Engineer: How does a nanobody grip a site where greasy side chains lie among acidic and polar ones, across strands and loops? The target is a heavy-metal-associated domain-containing protein from Eubacteriales.

Target sequence: MRVFMSKQYLLEGLCCEKCAAKIEKGINQLGGVQKAAVDPETTILSIDFKPDATADSLFEEIKKIVETNDPDVVIKNGVA

Starting nanobody: EVQLVESGGGLVQAGGSLRLSCVASGISISGNLMAWYRQPPGNERDWVATIRNAKTGYADSVKGRFTVSRDNAKNTLYLQMNSLEPEDTATYYCWDQRYNIWGQGTLVTVSS

The predicted pose of the binder on its target:
């Protein structure tokens, strides 16, 4: 049984449902991502990662997808 | 005057609980996207929790331990913090996205 890692991020400044959809689509195409969803009402990005991927190893690619689709958005990951 | 004022911080032992309050004045928080952030000593301010209406989101480091809520009648945002760890030591800030305003912060110190 595989255990998926799930993590939430805040997309500060996200104000556009179309931008949210583009970000969601782009992240869902990324290797190592099982499923991603962006909720435009809360600006929360939720990602389930594949078992052989880590959130830290993919963070720069995720950030690039976010910034490409909405350059005014700042992604926050709640560093522990 | 528009402001957010946090309270409820203090010194607590590891494993303990605290409830933070953020009272808004000059604005209504009903329907707004609001969040709690924290700034550990010597570090950048980090996202903790977000709420809008009944929807919430949490940073991994606090999920399952912290609960964000609001009372629209009291115009107040809350953060219930359970199972506190020394790593939760920080100044906690509330933020209202609609007006892009921050509170002054409330210090939480968690001792081992």
């Amino acid at each position: 049984m595989r255990v998926f890692m799930s993590k939430q991020y805040l997309l500060e400044g996200l104000c556009c449902e179309k931008c949210a959809a583009k970000i969601e689509k782009g992240i869902n195409q990324l290797g190592g991502v099982q499923k991603a969803a962006v909720d435009p009402e809360t600006t929360i990005l939720s990602i389930d990662f594949k078992p052989d991927a880590t959130a830290d190893s993919l963070f720069e690619e995720i950030k690039k997808i976010v910034e490409t689709n909405d350059p005014d958005v700042v992604i926050k990951n709640g560093v522990a | 005057e528009v402001q957010l004022v946090e309270s409820g911080g203090g010194l607590v032992q590891a494993g303990g609980s605290l409830r933070l309050s953020c009272v808004a004045s000059g604005i209504s928080i009903s329907g707004n996207l609001m969040a709690w952030y924290r700034q550990p000593p010597g570090n950048e301010r980090d996202w903790v929790a977000t709420i809008r209406n009944a929807k919430t989101g949490y940073a991994d480091s606090v999920k399952g331990r912290f609960t964000v809520s609001r009372d629209n009648a009291k115009n107040t945002l809350y953060l219930q913090m359970n199972s506190l760890e020394p790593e939760d030591t920080a100044t906690y800030y509330c933020w209202d996205q609609r007006y892009n305003i921050w509170g002054q912060g409330t210090l939480v110190t968690v001792s081992s």

Analyst: It has to cover the hydrocarbon while giving polar groups partners or water. Every structure and binding change here is a computational prediction, not an observation. Numbering is sequential along each chain rather than by an antibody scheme. Each mutant is made from, and compared with, the best design so far, called the reference.

Engineer: What happens with binder glycine 57 to valine?

Analyst: Gly57, in CDR2, only grazes target Gln8 and Ile44. Predicted affinity falls sharply, and no reliable binding arrangement emerges. In this sequence, the interface may be unable to accommodate the branched side chain.

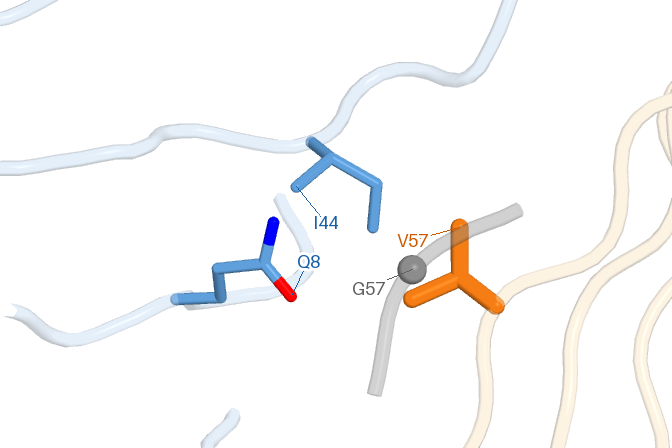
Glycine 57 to valine near target Gln8 and Ile44, with the old residue gray, the new one orange and target residues blue. The close-ups each come from a single predicted structure, whose polar contacts are dashed; some don't hold up in repeat predictions, and the text doesn't count them.

Engineer: What about serine 30 to glutamate, lysine 55 to arginine and glycine 57 to alanine?

Analyst: Ser30, in CDR1, has no lasting contact. Lys55, in CDR2, forms salt bridges with target Asp39 and Glu41 and touches Thr42; Gly57 skims the target. The mutant is far inferior by the score. Its placement is uncertain, and no single change can be blamed.

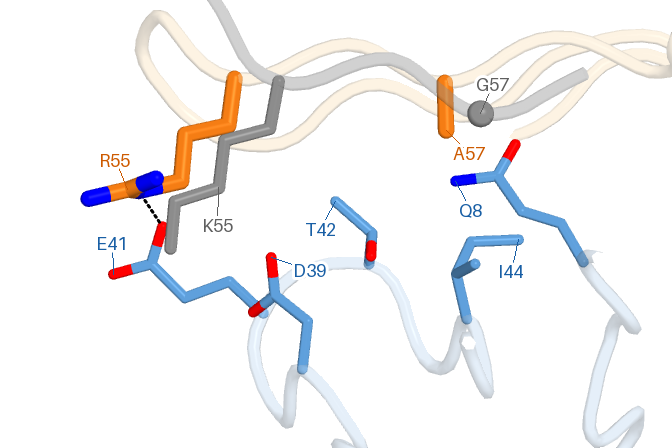
Lysine 55 to arginine and glycine 57 to alanine, near target Asp39, Glu41 and Ile44.

Engineer: And threonine 50 to valine, asparagine 53 to glutamate and alanine 54 to histidine?

Analyst: Of these CDR2 residues, only Thr50 steadily touches the target, at Leu10 and Ile44. The set is predicted to improve binding and becomes the reference. Val50 keeps those contacts, Glu53 and His54 make none consistently, and the binder's framework gains contacts with target Val79 and Ala80. Replacing a hydroxyl with a methyl plausibly suits this greasy patch, though that change is not isolated.

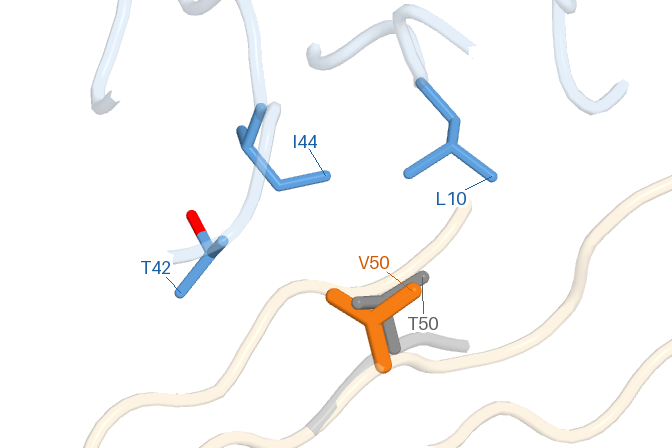
Threonine 50 to valine, beside target Leu10, Thr42 and Ile44.

Engineer: How about valine 50 to tryptophan, glycine 57 to tyrosine and alanine 59 to threonine?

Analyst: Val50 rests on target Leu10 and Ile44, Gly57 skims target Gln8 and Ile44, and CDR2's Ala59 meets target Gly78. This is predicted to impair binding severely. No dependable complex results, perhaps because the added bulk crowds the interface.

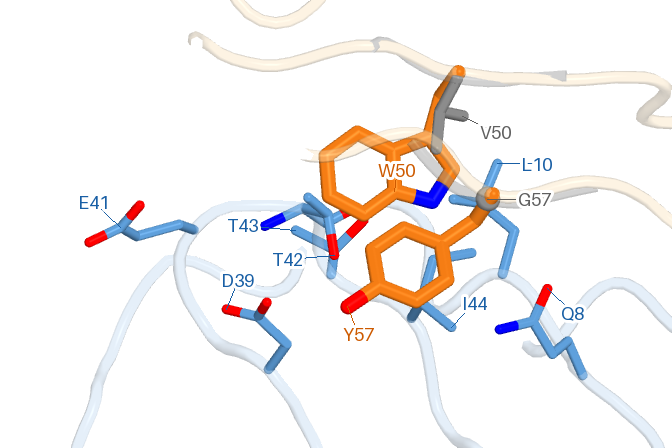
Valine 50 to tryptophan and glycine 57 to tyrosine, overlaid on the earlier pose near target Gln8, Leu10 and Ile44.

Engineer: What does leucine 33 to isoleucine do?

Analyst: Leu33, in CDR1, leans on target Thr42. Predicted affinity falls steeply, and the binder has no convincing placement. Since the residues are isomers, shape probably matters here, with branching beside the backbone fitting poorly.

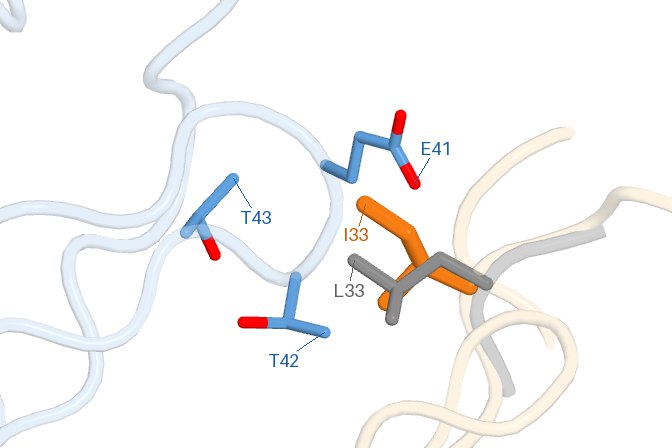
Leucine 33 to isoleucine, near target Glu41, Thr42 and Thr43.

Engineer: And tyrosine 58 to leucine?

Analyst: Tyr58, in CDR2, hydrogen-bonds through its backbone to target Gln8. Predicted affinity is about unchanged, so the reference stays. Leucine keeps that bond, which needs no aromatic ring, while framework contacts rearrange around target Val79.

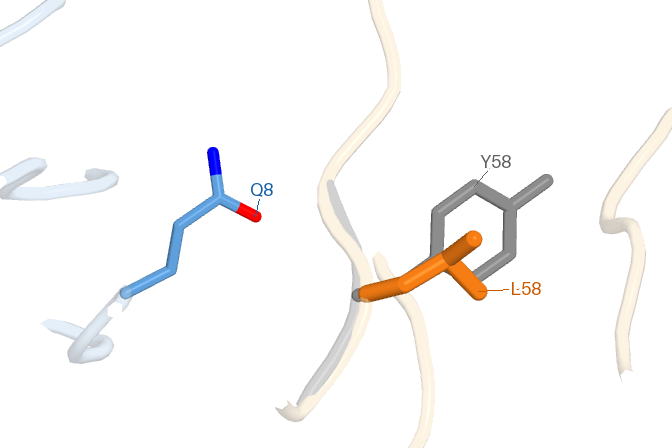
Tyrosine 58 to leucine, beside target Gln8.

Engineer: What of valine 50 to tyrosine, lysine 55 to tyrosine and tyrosine 58 to threonine?

Analyst: Val50 covers target Leu10 and Ile44, Lys55 pairs with target Asp39 and Glu41, and Tyr58 bonds to target Gln8. By the score, the mutant is greatly inferior. No trustworthy arrangement appears; crowding at binder position 50 and the lost positive charge are both possible causes.

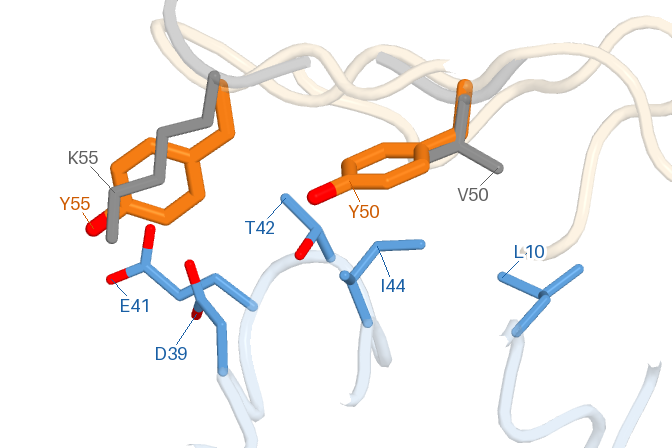
Valine 50 to tyrosine and lysine 55 to tyrosine, overlaid on the earlier pose near target Leu10, Asp39, Glu41 and Ile44.

Engineer: How does tyrosine 58 to aspartate fare?

Analyst: The tyrosine's contact is again its backbone bond to target Gln8. The mutant is roughly level by the score and is not kept. Asp58 hardly reaches that residue, but binder Asp60 and Ser61 gain hydrogen bonds to the target backbone, which may compensate.

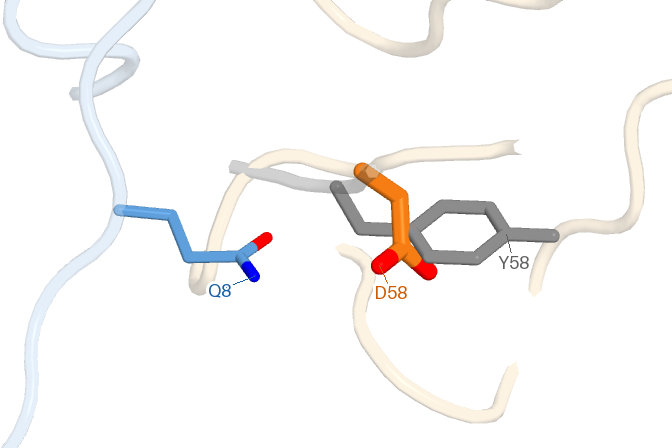
Tyrosine 58 to aspartate, beside target Gln8.

Engineer: And glycine 57 to asparagine?

Analyst: Gly57 lies just within reach of target Gln8 and Ile44. Predicted affinity holds about steady, and glycine stays. Asn57 hydrogen-bonds to target Thr42 and touches Ile44, but the cost of stripping water from its amide may cancel the benefit.

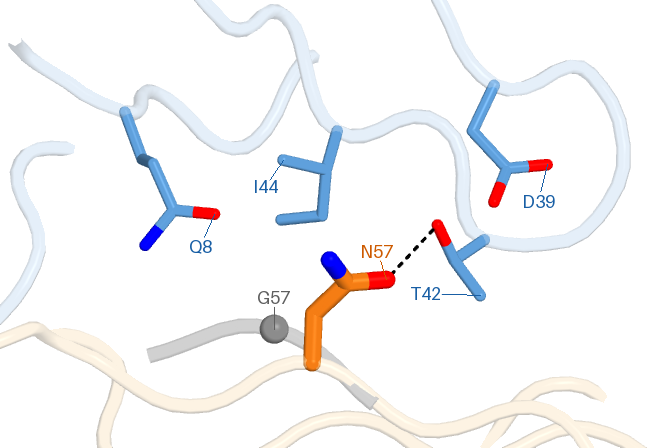
Glycine 57 to asparagine, near target Gln8, Thr42 and Ile44.

Engineer: What about valine 50 to alanine?

Analyst: Val50 sits against target Leu10 and Ile44. The change is predicted to diminish binding. Alanine scarcely reaches either, and framework contacts with target Ala80 disappear. The patch seems to need more hydrocarbon than one methyl supplies.

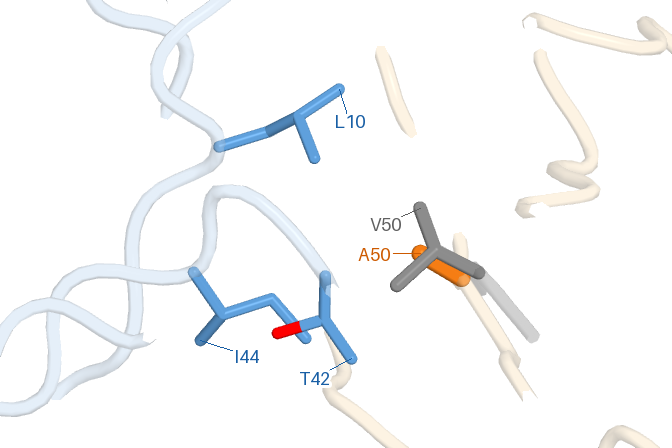
Valine 50 to alanine, beside target Leu10, Thr42 and Ile44.

Engineer: And tyrosine 58 to phenylalanine?

Analyst: Tyr58 offers target Gln8 its backbone. Predicted binding is essentially the same, leaving the reference in place. Phe58 preserves the bond, suggesting that the hydroxyl contributes little.

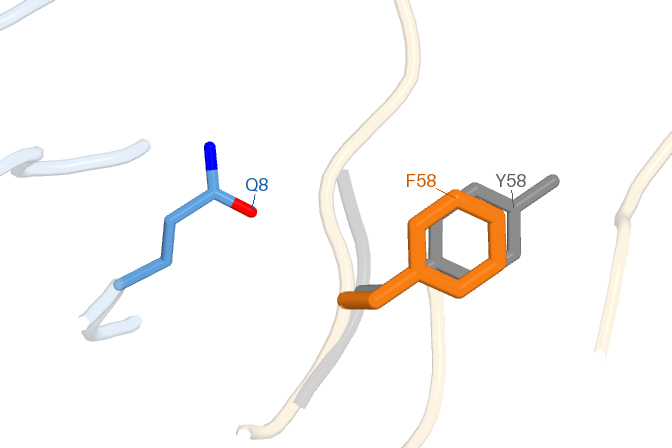
Tyrosine 58 to phenylalanine, beside target Gln8.

Engineer: What about tyrosine 58 to arginine?

Analyst: Starting from that same backbone bond to target Gln8, predicted affinity falls a long way. Arg58 keeps only a faint contact, and framework contacts shift. Aspartate loses the bond without penalty, so the contacts don't explain this; arginine's length or positive charge may be responsible.

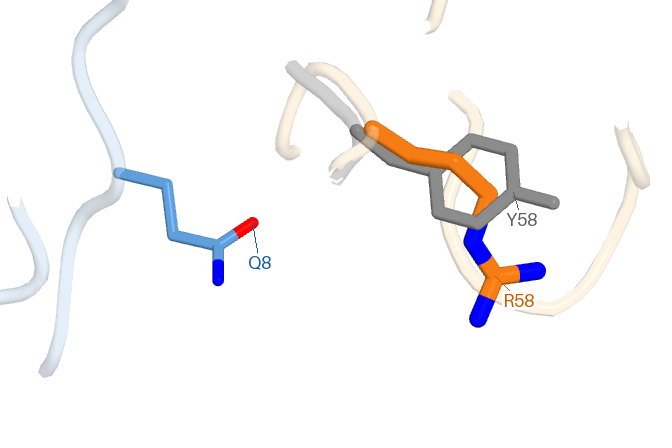
Tyrosine 58 to arginine, beside target Gln8.

Engineer: How does leucine 33 to histidine compare?

Analyst: Leu33 lies against target Thr42. The mutant is inferior by the score, although His33 hydrogen-bonds to that residue's backbone and touches target Thr43. A rigid polar ring may fit less comfortably than leucine, even with a bond added.

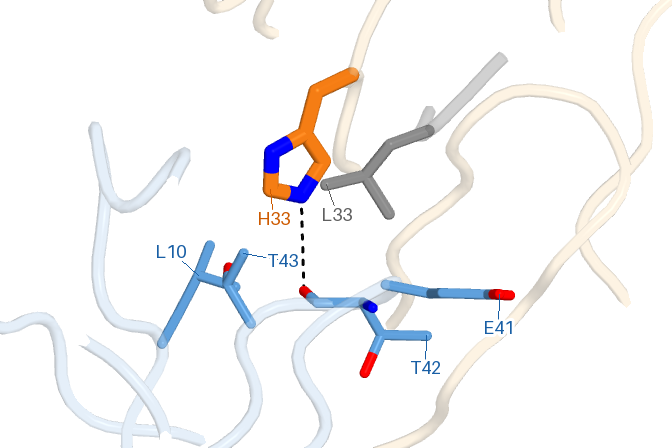
Leucine 33 to histidine, near target Leu10, Thr42 and Thr43.

Engineer: And leucine 33 to asparagine, glycine 57 to phenylalanine and tyrosine 58 to threonine?

Analyst: The originals respectively touch target Thr42, graze Gln8 and Ile44, and bond to Gln8. Predicted affinity barely moves, so the reference stands. The binder shifts, and Phe57 spreads over target Gln8, Thr42 and Ile44. Binder Asn33 and Thr58 lack steady contacts, and binder Tyr37 loses its hydrogen bond to target Glu12. Gains and losses may balance.

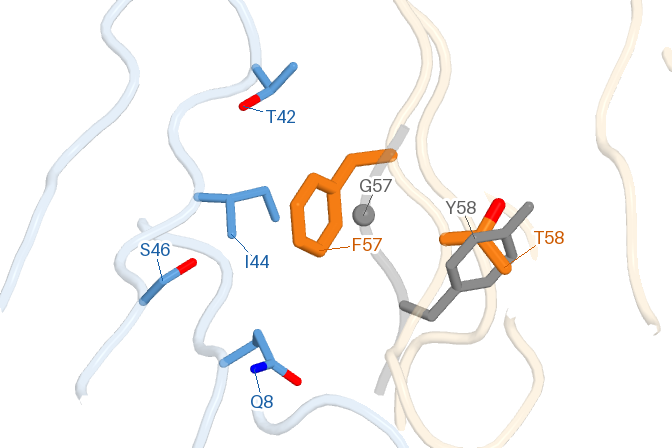
Glycine 57 to phenylalanine and tyrosine 58 to threonine, near target Gln8, Thr42 and Ile44.

Engineer: What does glycine 57 to valine do in the current reference?

Analyst: Gly57 still only brushes target Gln8 and Ile44. Here the change is predicted to boost binding, and it is carried forward. Val57 nestles against target Thr42 and Ile44, probably burying more nonpolar surface, and binder Leu33 reaches target Thr43. This mutant differs from the earlier Val57 one only by Val50, Glu53 and His54, so something in that set reverses the effect.

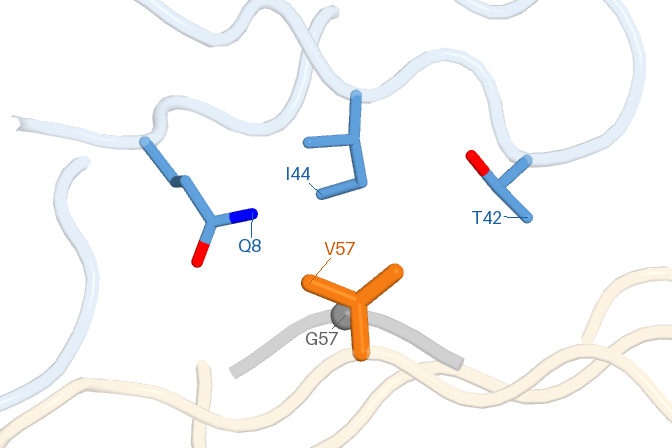
Glycine 57 to valine, near target Gln8, Thr42 and Ile44.

Engineer: And arginine 52 to serine?

Analyst: Arg52, in CDR2, lies against target Glu41 and hydrogen-bonds to its backbone. The mutant is superior by the score and becomes the reference. Binder Ser52 and His54 both touch and hydrogen-bond to Glu41, while binder Lys55 loses its salt bridge there. The smaller residue apparently lets the loop close around the glutamate.

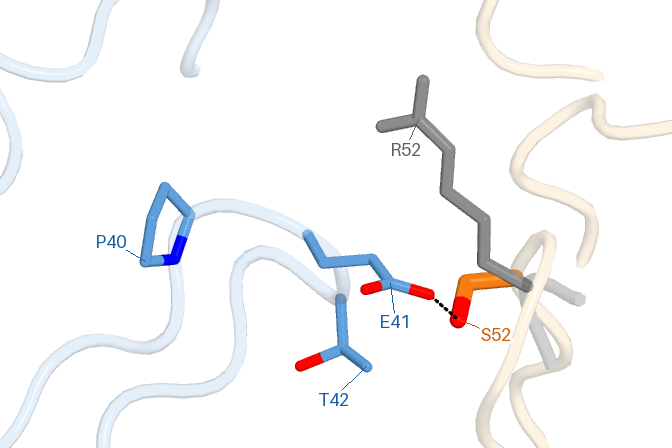
Arginine 52 to serine, near target Pro40, Glu41 and Thr42.

Engineer: What about lysine 55 to arginine?

Analyst: Lys55 now pairs with target Asp39 and touches Glu41 and Thr42. Predicted affinity is much the same, so lysine remains. Arg55 bridges both acids but gives up target Thr42, suggesting that either positive side chain serves.

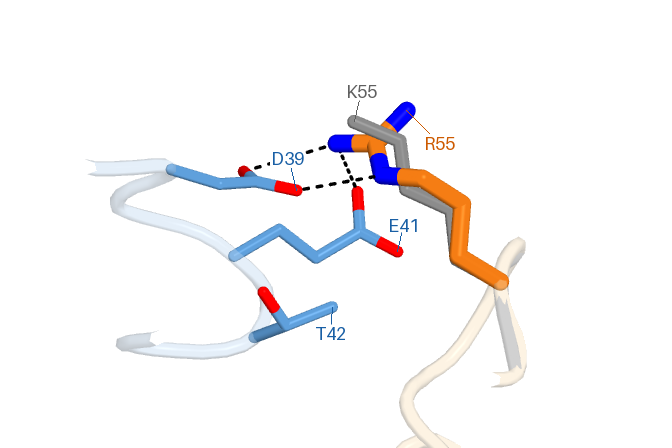
Lysine 55 to arginine, near target Asp39, Glu41 and Thr42.

Engineer: And leucine 33 to alanine, tyrosine 58 to isoleucine and alanine 59 to leucine?

Analyst: Leu33 contacts target Thr42 and Thr43, Tyr58 now just grazes target Gln8, and Ala59 meets target Gly78 and Val79. The combination is predicted to impair binding. Ala33 loses both threonines, Ile58 remains marginal, and Leu59 keeps only target Gly78. Lost packing is a plausible cause, though the changes cannot be separated.

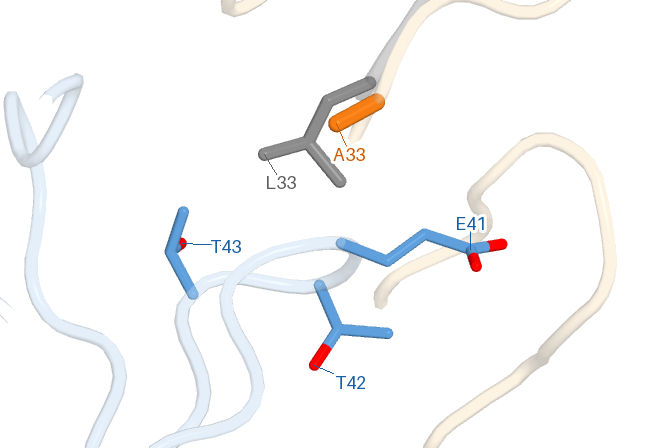
Leucine 33 to alanine, near target Glu41, Thr42 and Thr43.

Engineer: How does tryptophan 95 to alanine fare?

Analyst: Trp95, in CDR3, rests on target Glu12. Predicted affinity falls. Alanine makes no steady contact, and binder Tyr37 loses touch with target Leu10, so the large ring may both cover the target and support nearby packing.

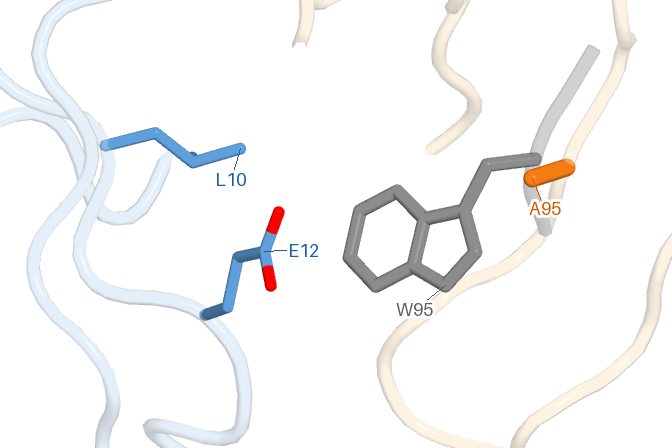
Tryptophan 95 to alanine, near target Leu10 and Glu12.

Engineer: Which design is best overall?

Analyst: It combines threonine 50 to valine, arginine 52 to serine, asparagine 53 to glutamate, alanine 54 to histidine and glycine 57 to valine. It is far superior to the start by the score, with a confidently predicted interface.

Final sequence: EVQLVESGGGLVQAGGSLRLSCVASGISISGNLMAWYRQPPGNERDWVAVISEHKTVYADSVKGRFTVSRDNAKNTLYLQMNSLEPEDTATYYCWDQRYNIWGQGTLVTVSS

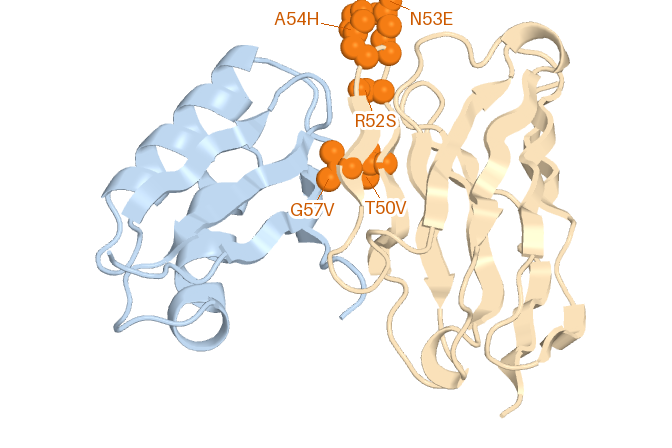
The final complex, with the target pale blue, the binder pale orange and side chains that differ from the start as orange spheres.

Engineer: So what does this target want from a binder?

Analyst: The predictions favor compact hydrophobic side chains over target Leu10, Thr42 and Ile44: leucine at binder position 33, valine at 50 and, with Val50, Glu53 and His54 present, valine at 57. For the acids, they favor binder Ser52 and His54 hydrogen-bonding to target Glu41, and a positive residue at binder position 55 facing target Asp39.

Binder Trp95 and Tyr37 meet target Glu12. The framework also carries much of the modelled interface, especially Trp47, which spans target Gln8, Leu10 and Ile44 and bonds to the target's C-terminal backbone, although no mutant tests it.

The predictions argue against alanine at binder positions 50 and 95, isoleucine or histidine at 33, and arginine at the otherwise tolerant 58. Large aromatics at 50 look unfavorable too, but appear only alongside other changes.